# Substitutions in a nanobody against a Pseudomonadota transcriptional regulator

The target is a transcriptional regulator from Pseudomonadota: MIDTLDRKILSHLLANSDLTSAELGEAVGLSPSAAHRRVGSLKERGYIAGFRAVLSKAARGNPSVVLVNVTLRDQREETMAAFEREIGDVPEIRDCFLMSGEADYMLHVEVRRDDTFERIHRETLARLPGVTRLASHFVIREVFRRP

The starting nanobody, numbered sequentially along its chain, is: QVQLVESGGGLVQAGGSLRLSCAASGRTSGINGNGWYRQAPGKQRELVAAIAINGYTFYGDFVKGRFTISRGNAKNTVYLQMNSLSVEDTAVYYCAATLKPYIEWDPRGNLYFDYWGQGTQVTVSS

Backbone model:
């Protein structure tokens, strides 16, 4: 169960997880030790899935985005599983969504400035099992994206 | 309606260079991708190069870094710079464009374009 104080803690951590226990405690009206224990409890109970650094665009190689619709030859479980297994090992593919409608999947592909979409397309996307069609939408500008 | 007109073809000696141009007219503001294809006598039309609206490029395997596709400042013109030409590059070169919001590819390596020019002859002599 998440009480009102836990919700307040989560809200502050969403905004800045680089807070010390003392800083967090001051923000929510707890001692440093109490804030520390509550964060630990939230993590142990699974309400905080983890902490990760949010890298700048520069640190990620100033990537561009391509959205790729993928059509498989069929939607049998073994065809989809083989595709999904291979996708999981491709770091340039940041997200993979199973879609309604005519396309089977939508991929969010990031291309670092020192790389090319042609290379990723040739070496990875074109070789994925079961693929019959790729439709690449080239993003002109990323208006915003929440981390 | 988009119309495409190629120019810059001609006769060139092996090892030489040519620059092809493709001028687009009509509803050019909707062009999301351009390409160059070629067809030698008795052969199927094959992809030479393609360029997406965001500047990403694709090249046929036979290009091996010798050709460069680019877009002009006005965005109504697409170029193909061809260097280190050989006799095997002799073909009719076609400009292509798509108004679709994406570039479509099949596993055989074909890209799909909606509009085509009439072609310009490139002849490489030894």
């Amino acid at each position: 169960m998440i009480d009102t104080l836990d919700r307040k803690i989560l809200s502050h951590l969403l905004a800045n997880s680089d807070l010390t226990s003392a800083e967090l405690g001051e923000a929510v009206g707890l001692s440093p030790s109490a804030a520390h224990r509550r964060v630990g409890s939230l993590k142990e109970r699974g309400y905080i899935a983890g902490f990760r650094a949010v890298l700048s665009k520069a640190a990620r190689g100033n990537p561009s985005v391509v959205l790729v619709n993928v059509t498989l030859r069929d939607q049998r479980e073994e065809t989809m599983a083989a595709f999904e297994r291979e996708i999981g090992d491709v770091p340039e593919i940041r997200d993979c969504f199973l879609m309604s409608g005519e396309a089977d999947y939508m991929l969010h592909v990031e291309v670092r400035r020192d790389d090319t979409f042609e290379r990723i397309h040739r070496e990875t996307l074109a070789r994925l099992p079961g693929v019959t069609r790729l439709a690449s939408h080239f993003v002109i500008r990323e208006v915003f994206r929440r981390p | 309606q988009v119309q495409l007109v190629e120019s810059g073809g001609g006769l060139v000696q092996a090892g030489g260079s040519l620059r092809l141009s493709c001028a687009a007219s009509g509803r050019t503001s909707g062009i999301n991708g351009n390409g160059w294809y070629r067809q030698a006598p008795g052969k199927q039309r094959e992809l030479v190069a393609a360029i997406a609206i965001n500047g990403y490029t694709f090249y046929g395997d036979f290009v091996k870094g010798r050709f460069t596709i680019s877009r002009g400042n006005a965005k109504n013109t697409v170029y193909l710079q061809m260097n280190s030409l050989s006799v095997e590059d002799t073909a009719v070169y076609y400009c292509a464009a798509t108004l679709k919001p994406y570039i479509e590819w099949d596993p055989r390596g074909n890209l799909y374009f909606d509009y085509w020019g009439q072609g310009t002859q490139v002849t490489v002599s030894s």

Every structure here is predicted, and each binding outcome is computed from the modelled interface rather than measured.

## E to D at position 104

The starting nanobody is the first template, the design each mutant is built from and compared with. Its CDR3 residue E104 lies against target R133 and forms a salt bridge with it. With aspartate here, the mutant is predicted to bind more weakly. It cannot be placed reliably on the target, but since the charge is unchanged, shorter reach is the likely cause.

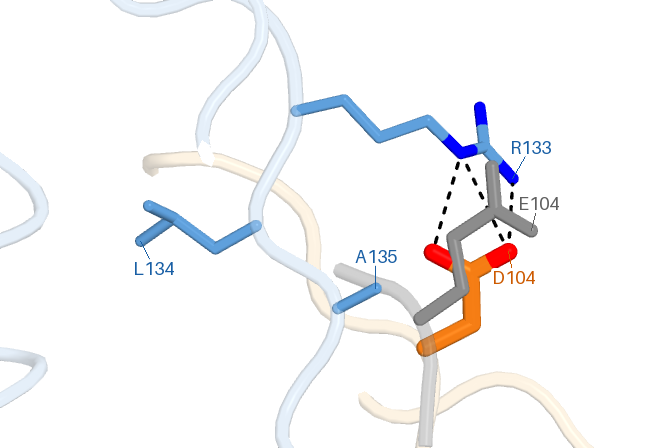
E to D at position 104 near target R133, L134 and A135, with the old side chain gray, the new one orange and target residues blue. Throughout, dashed lines are the polar contacts of just the one model drawn; the text follows the consensus of the predictions, so the two can differ.

## P to L at position 107

Leucine replaces P107, a CDR3 residue resting against target V131 and T132. Predicted binding weakens, so proline stays. The leucine's contacts are uncertain; proline's ring restricts the backbone and may hold the loop in a shape that suits this surface.

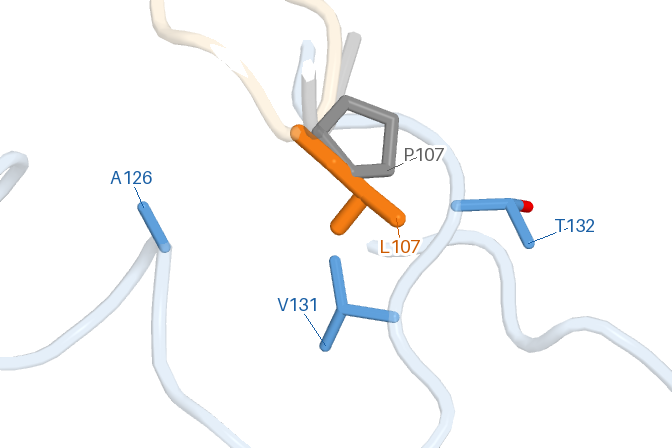
P to L at position 107, with target A126, V131 and T132.

## Y to H at position 102

Y102 in CDR3, which contacts target A135 and H137, becomes histidine. This mutant is predicted to bind more weakly and is set aside. No dependable arrangement of the complex emerges, though a smaller, more polar ring might cover this target strand less well.

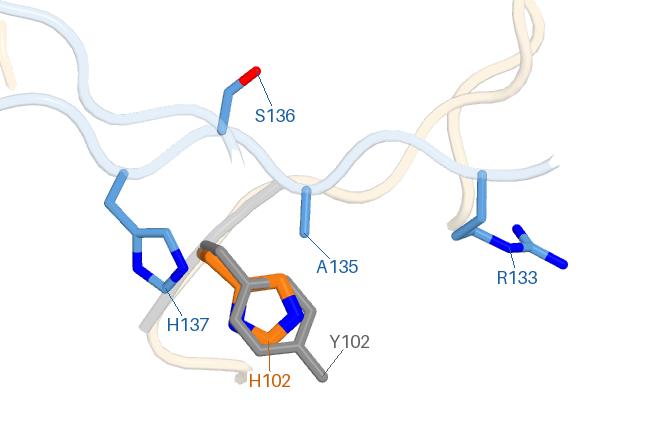
Y to H at position 102, with target R133, A135, S136 and H137.

## A to L at position 52 and I to M at position 103

A52 in CDR2 and I103 in CDR3 both touch target F138, and I103 also makes a backbone hydrogen bond with target S136. Substituting leucine and methionine gives weaker predicted binding, leaving the template unchanged. The new contacts are unresolved. Leucine could crowd F138, or flexible methionine could fit it less snugly, but the effects cannot be separated.

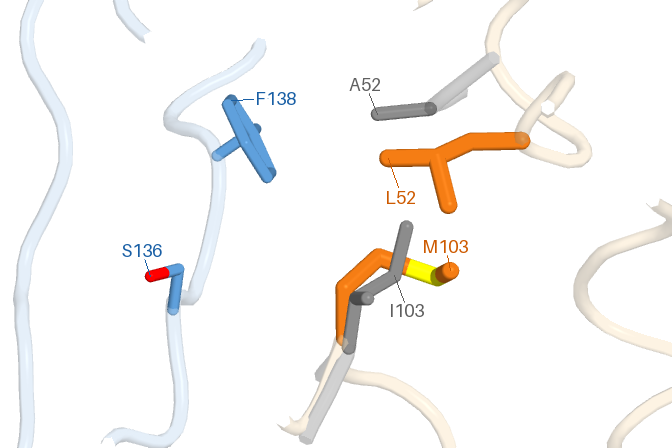
A to L at position 52 and I to M at position 103, with target S136 and F138.

## Y to Q at position 102 and W to S at position 105

Two CDR3 residues change together. Y102 meets target A135 and H137, while W105 leans on target H121 and L134 and pairs its backbone with that of L134. The mutant is predicted to bind more tightly and becomes the template.

Q102 keeps the tyrosine's partners. S105 preserves the backbone pairing and trades bulky packing for a hydrogen bond to H121. That polar match may explain the gain, although this mutant alone cannot assign credit to either substitution.

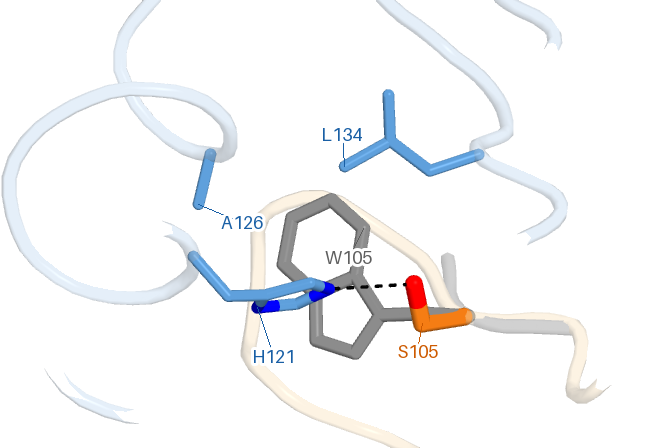
W to S at position 105, with target H121, A126 and L134.

## E to W at position 104 and Y to E at position 112

In the new template, both CDR3 residues engage target R133, E104 through its salt bridge and Y112 through packing. With tryptophan and glutamate in their places, predicted binding is far weaker, and neither is kept. The model offers no trustworthy placement. Disrupting the arginine's surroundings is a plausible cause, and an acid at 112 apparently does not compensate.

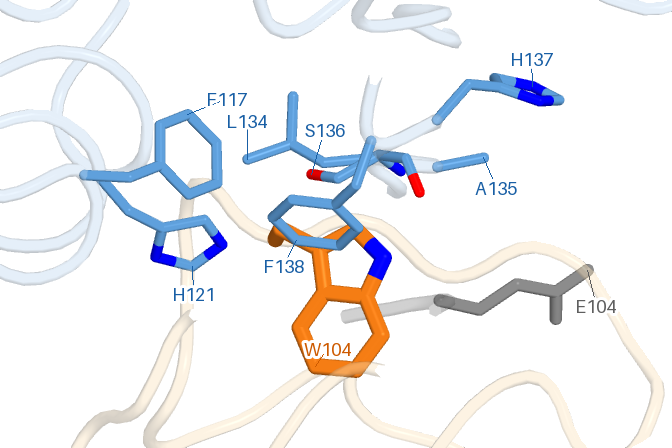
E to W at position 104, laid onto the template's pose, with target F117, H121 and L134 through F138.

## F to N at position 58

Asparagine replaces F58 of CDR2, whose ring sits against target F117, E118 and F138. The mutant is predicted to bind much more weakly, so F58 remains. Where asparagine would sit is unclear, but a small polar amide is probably a poor partner for the target's phenylalanines.

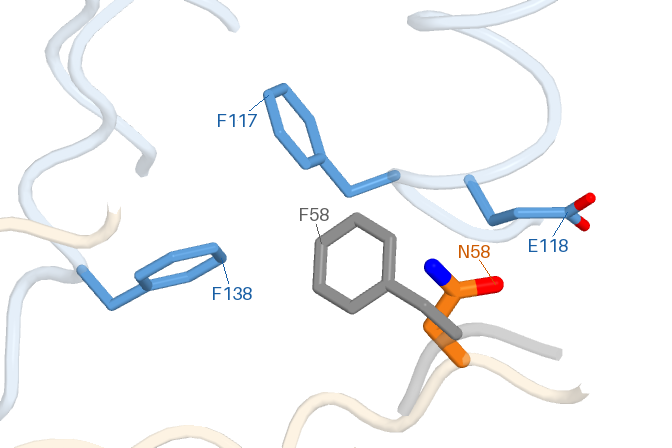
F to N at position 58, with target F117, E118 and F138.

## Y to G at position 112

Glycine removes the CDR3 side chain that lies against target R133. Predicted binding falls sharply, and the template keeps Y112. No reliable complex is available to inspect. The loss may reflect missing ring contact with the arginine, a more flexible loop, or both.

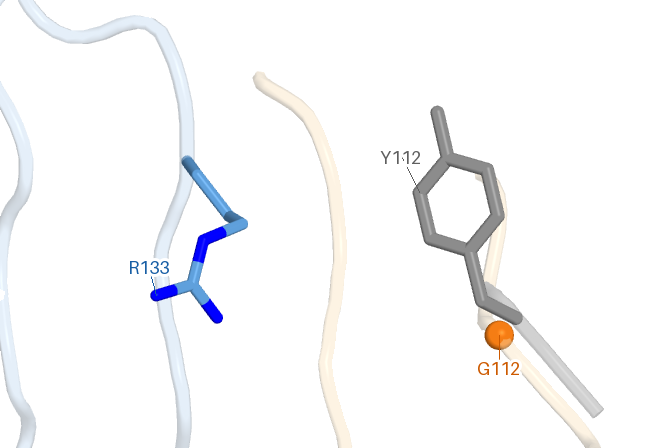
Y to G at position 112, with target R133.

## F to R at position 58

F58, the CDR2 neighbor of target F117, E118 and F138, now becomes arginine. This mutant is predicted to bind far more weakly and is dropped. Its geometry is uncertain. Arginine could in principle pair with E118, but this result and the asparagine mutant suggest that nonpolar ring packing matters more here.

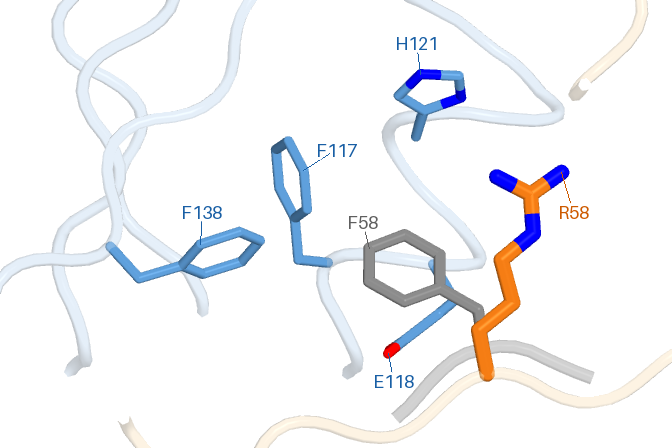
F to R at position 58, with target F117, E118, H121 and F138.

## S to V at position 105

Valine replaces S105, which hydrogen bonds to target H121 and to the backbone of target L134. The prediction is for much weaker binding, so serine stays. The new contacts cannot be assigned with confidence. Valine has no hydroxyl to offer H121, and its branch next to the backbone may fit poorly.

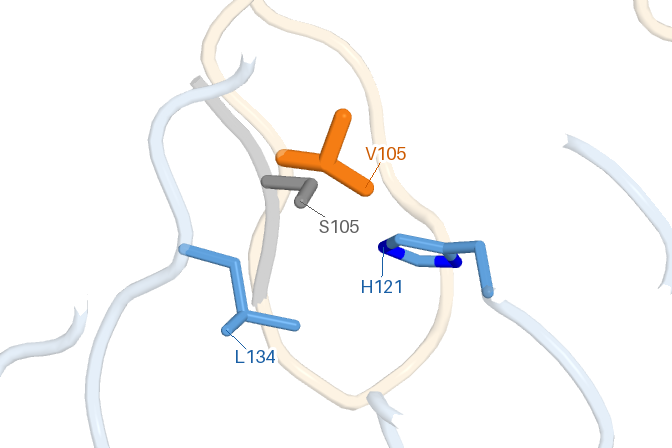
S to V at position 105, with target H121 and L134.

## Y to F at position 56

Y56 in CDR2 hydrogen bonds to target S64 and nestles among target V66, V111, F117 and F138. Phenylalanine removes only its hydroxyl. The mutant is predicted to bind more tightly and takes over as the template.

F56 retains the nonpolar contacts and simply rests against S64. In such a hydrophobic patch, the hydrogen bond may not have repaid the cost of stripping water from the hydroxyl.

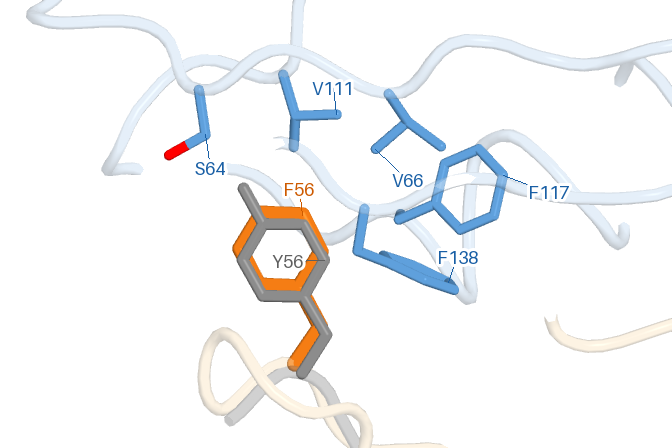
Y to F at position 56, with target S64, V66, V111, F117 and F138.

## Q to Y at position 102

Q102, in contact with target A135 and H137, returns to tyrosine. Predicted binding tightens, and the substitution is carried forward. The ring now touches target S136 as well, and binder E104 regains packing against target R133.

A broad ring seems to cover this strand better than glutamine or histidine. This also suggests that S105 drove the gain when positions 102 and 105 changed together.

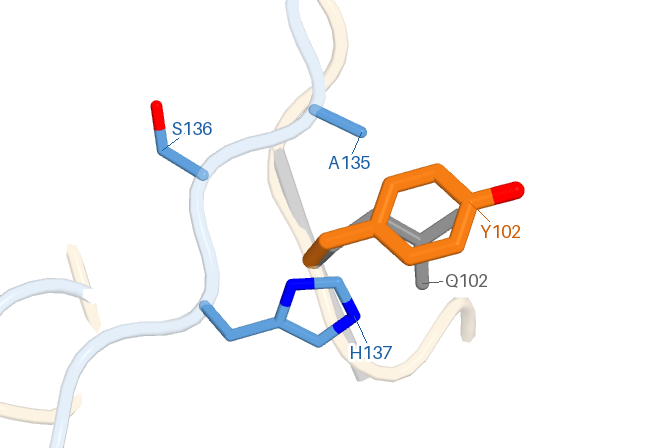
Q to Y at position 102, with target A135, S136 and H137.

## N to G at position 54 and P to N at position 101

N54 in CDR2 contacts target F138, whereas P101 in CDR3 only grazes target H137. With glycine and asparagine, the mutant is predicted to bind more weakly, and the template stands.

G54 has no consistent target contact, and N101 still just brushes H137. Binder F58 gains contact with target H121, but binder F56 and Y102 lose target V111 and S136, respectively. Either substitution could loosen its loop and shift the fit.

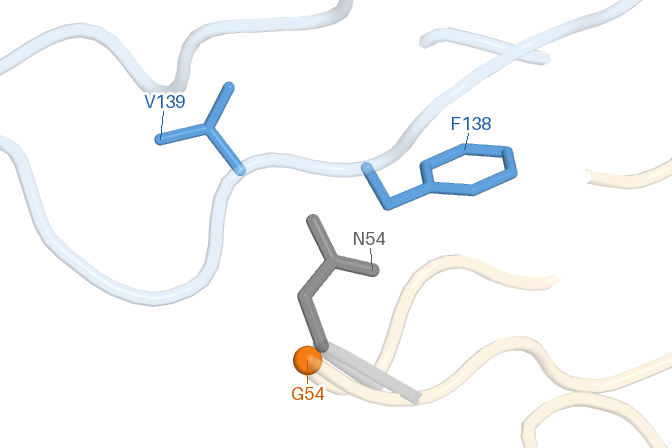
N to G at position 54, with target F138 and V139.

## S to T at position 105

Threonine adds a methyl group to S105, the hydrogen-bonding partner of target H121 and L134. Binding is predicted to weaken, so serine is retained. T105 keeps those bonds and also presses against H121, while binder P107 loses contact with target A126. As with valine, the branch may displace the loop, with the hydroxyl perhaps limiting the damage.

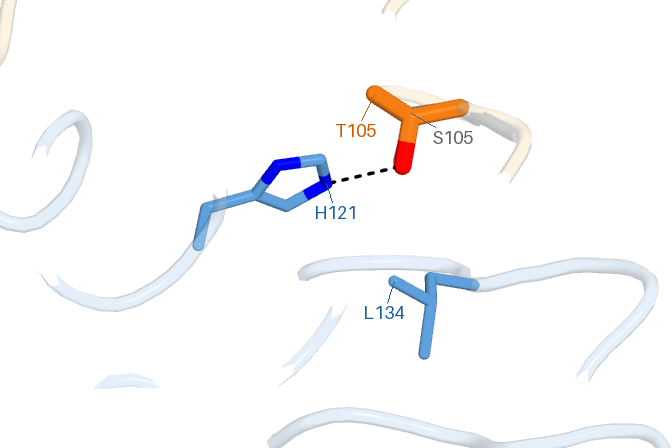
S to T at position 105, with target H121 and L134.

## F to I at position 56

Isoleucine replaces F56, which spans target S64, V66, V111, F117 and F138. The mutant is predicted to bind more weakly and is not adopted. I56 reaches only F117 and F138, although binder N54 gains a hydrogen bond to the backbone of target V139. Hydrophobicity alone appears insufficient without the ring's reach.

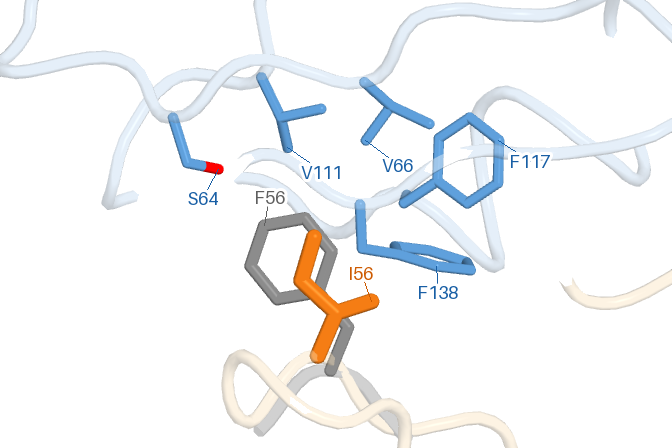
F to I at position 56, with target S64, V66, V111, F117 and F138.

## F to Y at position 56 and T to S at position 98

F56, in that same patch, returns to tyrosine, while T98, a CDR3 residue without persistent target contact, becomes serine. Weaker binding is predicted, and the template keeps both its residues. Y56 recovers the hydrogen bond to target S64 but loses target V111; S98 makes no lasting contact. The result agrees with the earlier preference for phenylalanine, though S98 may contribute.

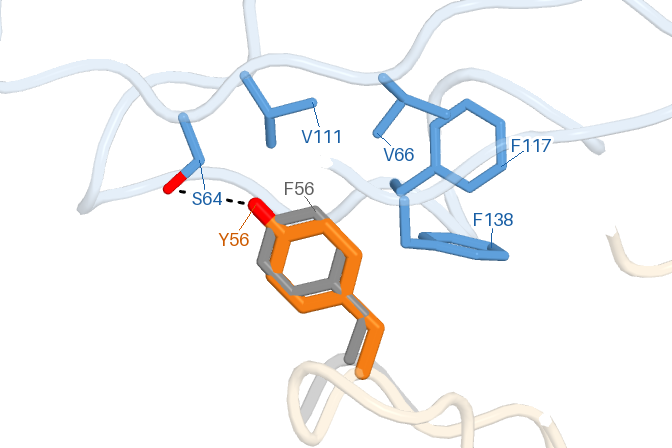
F to Y at position 56, with target S64, V66, V111, F117 and F138.

## The resulting design and the target's preferences

The best design in the series is: QVQLVESGGGLVQAGGSLRLSCAASGRTSGINGNGWYRQAPGKQRELVAAIAINGFTFYGDFVKGRFTISRGNAKNTVYLQMNSLSVEDTAVYYCAATLKPYIESDPRGNLYFDYWGQGTQVTVSS

It differs from the start by Y to F at position 56 and W to S at position 105. It is predicted to bind far more tightly, with a confidently modelled interface.

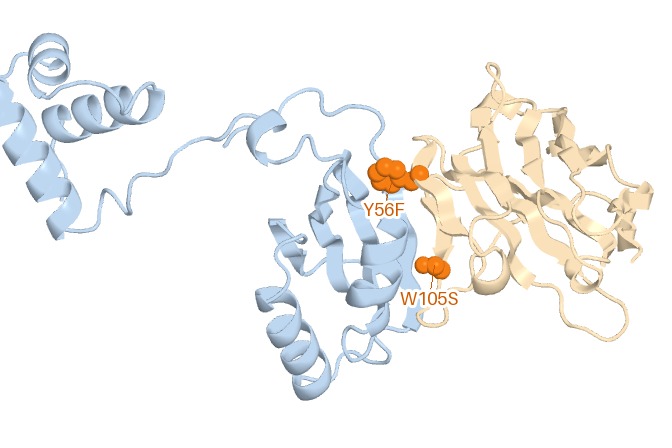
The whole final complex, with the target pale blue, the binder pale orange and the side chains that differ from the start as orange spheres.

The predictions favor a binder whose CDR2 covers target F117 and F138 with nonpolar rings at positions 56 and 58. Around these, binder A52 and N54 touch target F138, I53 meets target I140, and Y59 makes a backbone hydrogen bond to target E118.

In CDR3, they favor backbone pairing from positions 103 and 105 to target S136 and L134. The preferred side chains are a broad tyrosine at 102, a small unbranched serine at 105 facing target H121, and proline at 107, with glutamate at 104 and tyrosine at 112 engaging target R133.

They disfavor polar or charged replacements at 58, a hydroxyl or shorter side chain at 56, and bulk or branching at 105. Shortening the acid at 104 or removing the ring at 112 is likewise expected to weaken binding.